The binder, a nanobody, covered a patch of helix and β-strand, with an adjoining loop, on a nuclear transport factor 2 family protein from Actinomycetota. Every structure and every statement about binding below came from computation, and none from measurement.

Target sequence: MSLENVDLVKQVLDAYSRRDIEALRALHHADIELDWSASRGSLAAVYRGFEDCLRFYREYYETFESTVVVADCFIDTDDSVVVPNVAYQRGRDGIEVSARSTLVYTVHGGRVARVCLYQNEAAALKAVGLKE

Starting nanobody sequence: QVQLVESGGGLVQPGGSLRLSCAASGFTFSERLMSWVRQAPGEGFEWVSSITPEGFRSDGDSAKGRFTTSRDDAKNTLYLQMSNLQPEDTGVYYCATTKGTYVRGEFDSWGQGTQVTVSS

Residues were numbered sequentially along each chain, without an antibody numbering scheme. The covered surface included the target's helical K10 and D14, strand residues S66, V68, V70, A71, Y88 and R90, and loop residues D72 and F74. Each step was made on, and compared with, the best design so far, called the template.

## Step 1: Y102→E

Y102→E, in CDR3, was predicted to impair binding severely. The tyrosine had rested against the target's V68 and V70 while its backbone hydrogen-bonded to that of A71. The variant could not be placed reliably, so its contacts were unknown. A charged carboxylate was probably a poor cover for nonpolar valines.

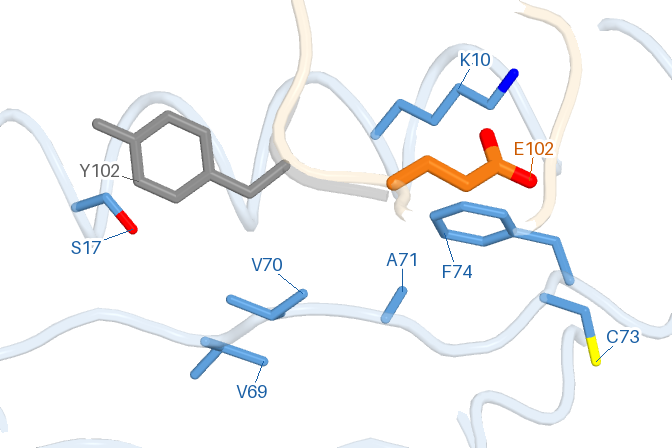
Y102→E laid onto the earlier pose near target V69, V70 and A71, with the old side chain gray, the new one orange and target residues blue. Only one of the repeated predictions is pictured each time, with dashes for its possible hydrogen bonds; the text counts only contacts that most of the models share.

## Step 2: T98→R

With T98→R, also in CDR3, predicted affinity stayed about level. The threonine had made no consistent contact with the target, and the arginine brought a positive charge close to the target's K10. Any repulsion appeared to cost little, but the substitution was not retained.

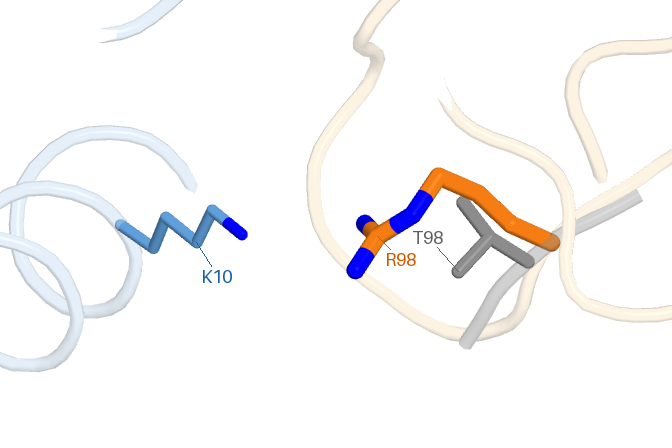
T98→R beside target K10.

## Step 3: T101→V, V103→T and R104→P

Combining T101→V, V103→T and R104→P in CDR3 made the modelled interaction far weaker, and no dependable pose emerged. In the template, T101 had hydrogen-bonded to the target's K10 backbone and touched K10 and F74, while V103 lay against A71 and F74. R104 had formed a backbone hydrogen bond with A71 and a salt bridge with D72. Proline lacks both a backbone NH and a charge, making it a plausible cause, although this step did not separate the substitutions.

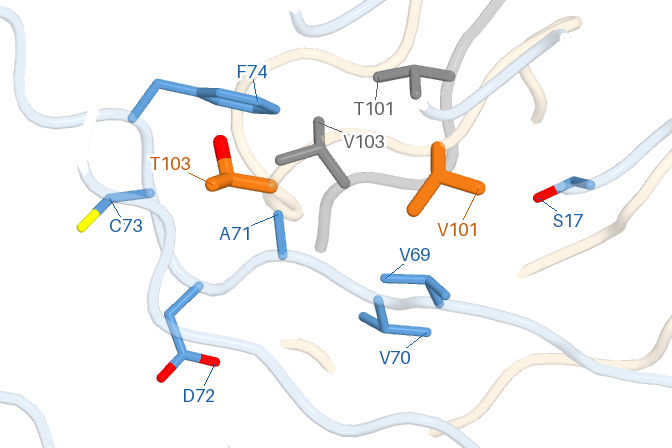
T101→V and V103→T near target A71, D72 and F74.

## Step 4: F56→I

F56→I, in CDR2, gave what was expected to be a much weaker binder. The phenylalanine had nestled among the target's S66, V68, Y88, Q89, R90 and E96, and the variant's position on the target was uncertain. Isoleucine is also hydrophobic, so the site seemed to need the breadth and flatness of a ring.

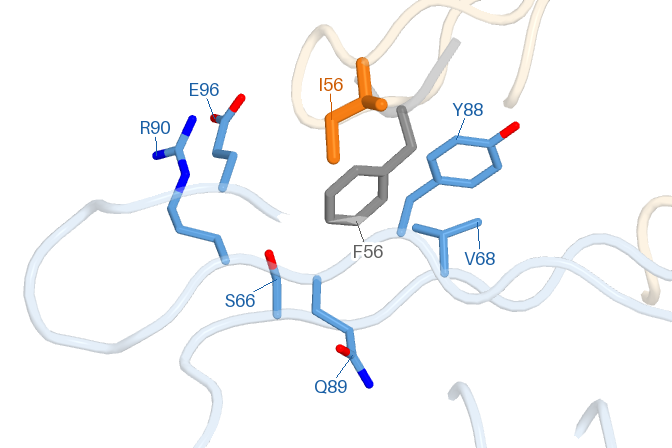
F56→I among target S66, V68, Y88, Q89, R90 and E96.

## Step 5: T101→L

The modelled interface deteriorated sharply with T101→L. Leucine still touched the target's K10 but lost the threonine's hydrogen bond to the K10 backbone and its contact with F74. A new contact between the binder's Y102 and the target's S17 did not compensate. The longer side chain may have fitted poorly between helix and loop.

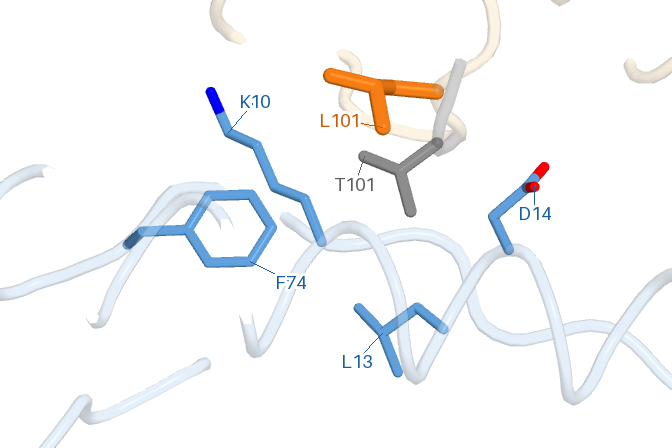
T101→L beside target K10, L13, D14 and F74.

## Step 6: V103→W

Predicted affinity fell with V103→W. Valine had touched the target's A71 and F74; tryptophan kept F74, gave up A71, reached K10 and C73, and hydrogen-bonded to the D72 backbone. These added contacts did not account for the decline, though the bulky indole may have strained the fit of CDR3.

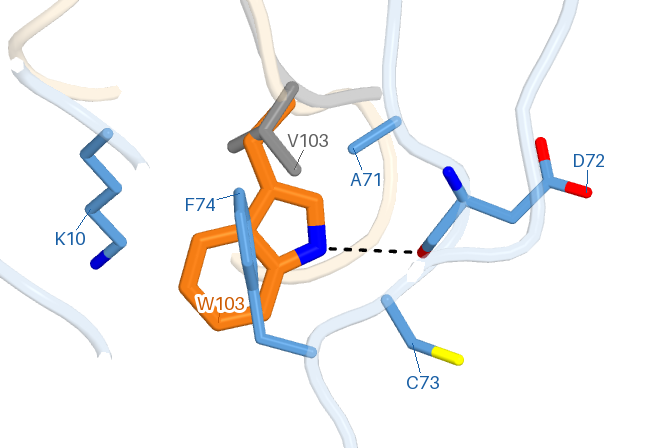
V103→W near target K10, A71, D72, C73 and F74.

## Step 7: G100→Y

G100→Y, in CDR3, left the modelled interaction essentially unchanged. Glycine had only grazed the target's D14, whereas tyrosine hydrogen-bonded to D7 and leaned on K10. The binder's T101 gained hydrogen bonds to D14 but stopped packing against K10, and Y102 reached S17. Gains and losses may have cancelled, and the starting design remained the template.

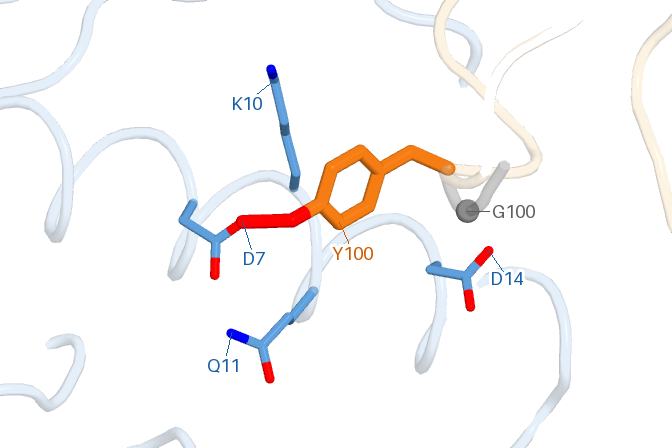
G100→Y near target D7, K10, Q11 and D14.

## Step 8: Y102→H

Y102→H was predicted to impair binding greatly. Histidine preserved the backbone pairing with the target's A71 and the contact with V68, but no longer covered V70. Its smaller, more polar ring was probably less suited to the valine surface.

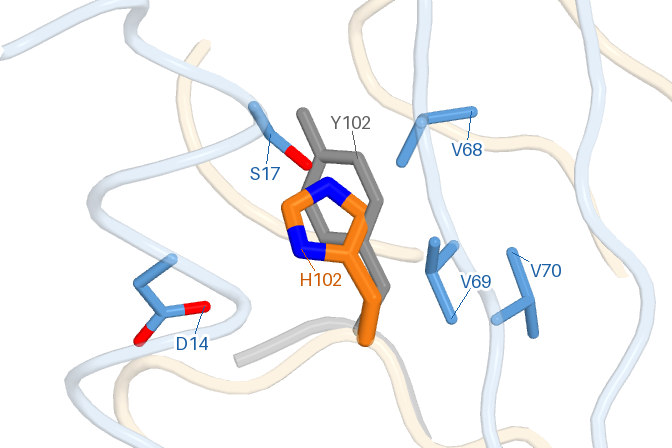
Y102→H beside target V68, V69 and V70.

## Step 9: E54→D, S58→T and Y102→F

Together, E54→D and S58→T in CDR2 and Y102→F in CDR3 caused a large drop in predicted affinity. Like the glutamate, D54 touched the target's V68 and hydrogen-bonded through its backbone to R90, and it added a hydrogen bond to S66. T58 settled against Y88, which serine had only brushed. F102 kept the tyrosine's contacts with V68, V70 and A71. The contacts thus offered no explanation, and no single substitution could be blamed.

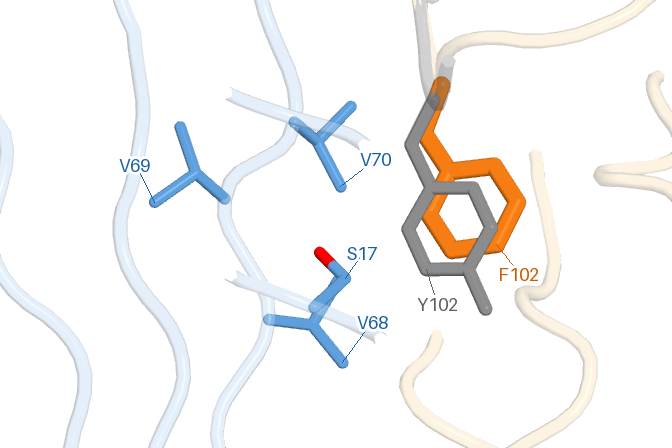
Y102→F near target S17, V68, V69 and V70.

## Step 10: G55→Q

The modelled interaction became stronger with G55→Q, in CDR2. Both glycine and glutamine made only marginal contact with the target's R90, so no new contact explained the gain. Replacing a flexible glycine may have steadied the loop between the binder's E54 and F56. This variant became the template.

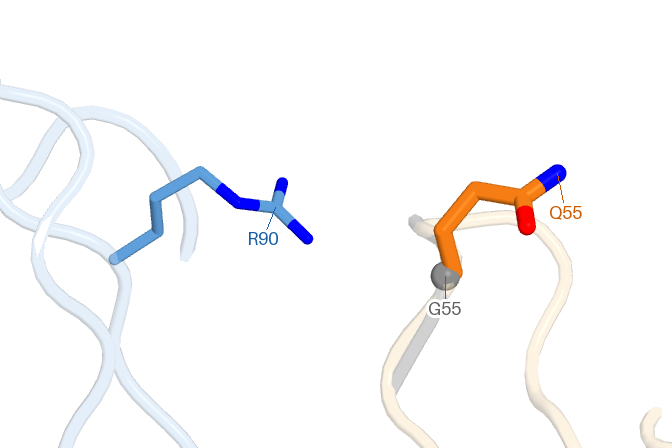
G55→Q beside target R90.

## Step 11: G105→Y

G105→Y, in CDR3, was predicted to improve binding further. Tyrosine kept the glycine's backbone hydrogen bond with the target's D72 and added side-chain packing against that residue. The binder's R104 ceased to pack against D72 but gained a hydrogen bond to the target's Y88. The ring may have helped both by covering D72 and by repositioning its neighbour. Y105 was carried forward with Q55.

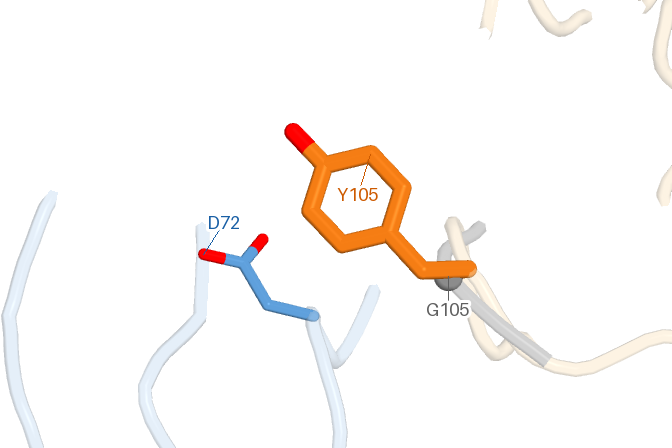
G105→Y beside target D72.

## Step 12: T98→R, T101→V and V103→T

Predicted affinity rose when T98→R, T101→V and V103→T were introduced together. In this template T101 had touched the target's K10 and F74, without its earlier hydrogen bond; valine kept these contacts and reached L13. V103 had lain against F74, whereas threonine only skimmed V70, A71 and F74. R98 again sat near the like charge of K10. Elsewhere, the binder's E54 gained contact with S66, and Y105 lost its backbone bond to D72.

Valine, shaped like threonine but nonpolar, may have suited L13 and F74 without the extra length of leucine. Credit nevertheless belonged to the set, and all three substitutions entered the template. The result also strengthened the suspicion of proline in step 3, although the templates differed.

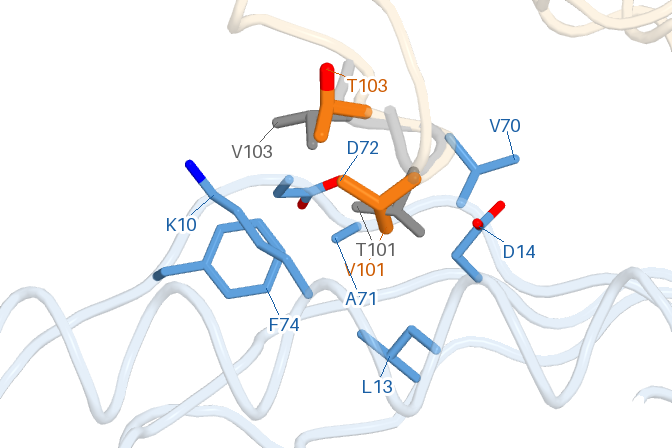
T101→V and V103→T near target K10, L13, A71 and F74.

## Step 13: E54→G

E54→G yielded a design expected to bind far more weakly. The backbone hydrogen bond to the target's R90 survived, but the glutamate's packing against S66 and V68 disappeared, as did the bond from the binder's R104 to Y88. New contacts from the binder's T52 to V68 and from T103 to the A71 backbone did not make up for this. The glutamate side chain probably helped seat CDR2, and the substitution was discarded.

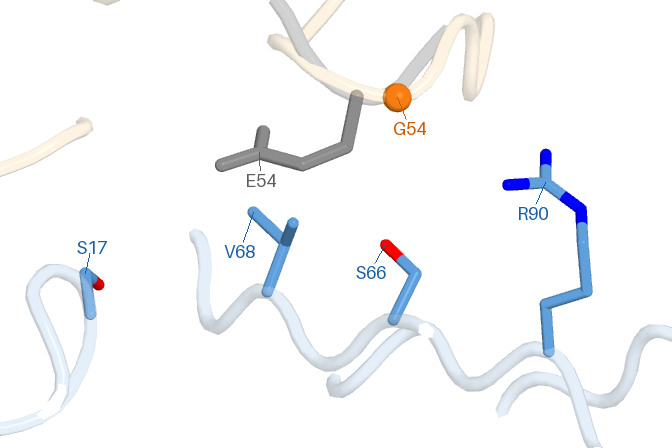
E54→G near target S66, V68 and R90.

## Step 14: E31→R, L33→A and F56→P

The modelled interface deteriorated drastically with E31→R and L33→A in CDR1 plus F56→P in CDR2, and the pose could not be determined with confidence. The backbone of E31 had hydrogen-bonded to the target's R18, L33 had touched V70, and F56 had occupied the site around Y88 and R90. Removing the ring was a likely contributor, given step 4. A shorter side chain at V70 and a positive charge near R18 could also have mattered.

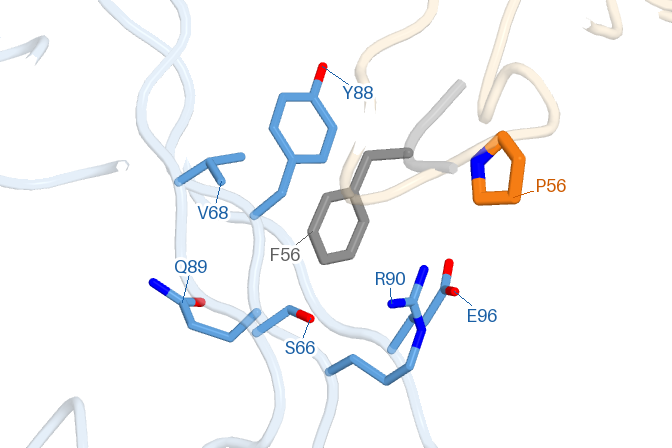
F56→P laid onto the earlier pose among target S66, V68, Y88, Q89, R90 and E96.

## Step 15: Y102→E

Repeated on the current template, Y102→E again made the modelled interaction much weaker. This time a pose was obtained, in which glutamate kept the backbone pairing with the target's A71 and touched V70 but lost V68. As with histidine, intact backbone bonding seemed insufficient when one of the valines was left uncovered.

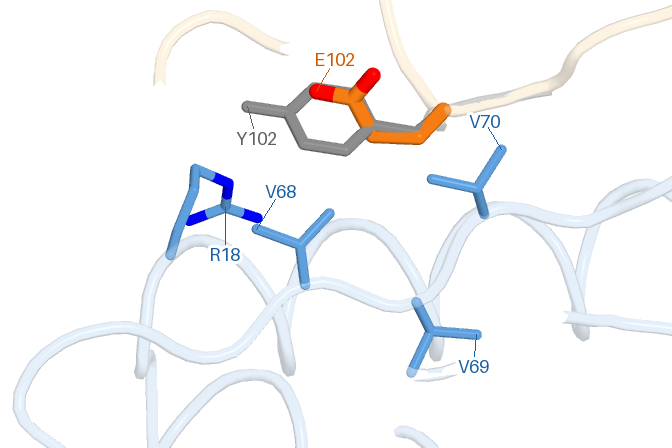
Y102→E near target R18, V68, V69 and V70.

## The final design and the target's preferences

The best design was that of step 12, carrying G55→Q, T98→R, T101→V, V103→T and G105→Y. Its interface was modelled with confidence, and it was expected to be a far stronger binder than the starting nanobody.

Final nanobody sequence: QVQLVESGGGLVQPGGSLRLSCAASGFTFSERLMSWVRQAPGEGFEWVSSITPEQFRSDGDSAKGRFTTSRDDAKNTLYLQMSNLQPEDTGVYYCATRKGVYTRYEFDSWGQGTQVTVSS

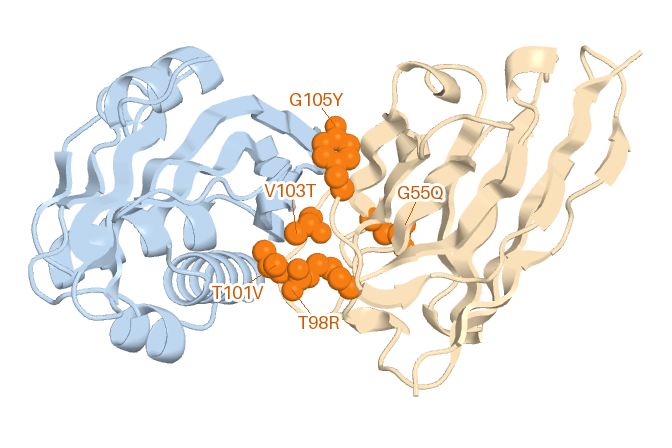
The final complex, with the target pale blue, the binder pale orange and the side chains that differ from the start shown as orange spheres.

The predictions favored an interface carried by aromatic residues on the target's strands: the binder's F56 in the site around Y88 and R90, and Y102 across V68 and V70. They also favored glutamate at binder position 54 against S66 and V68, glutamine over glycine at 55, and tyrosine at 105 against D72. Compact, β-branched side chains suited 101 and 103, near F74. The final model retained backbone bonds from Y102 and R104 to A71, and salt bridges from R104 to D72 and from E106 to K10, although neither R104 nor E106 was varied alone.

The predictions argued against replacing the ring at 56, placing glutamate or histidine at 102, removing the side chain at 54, enlarging 101 or 103 and, less certainly, putting proline at 104. Added contacts alone were no reliable guide to predicted affinity.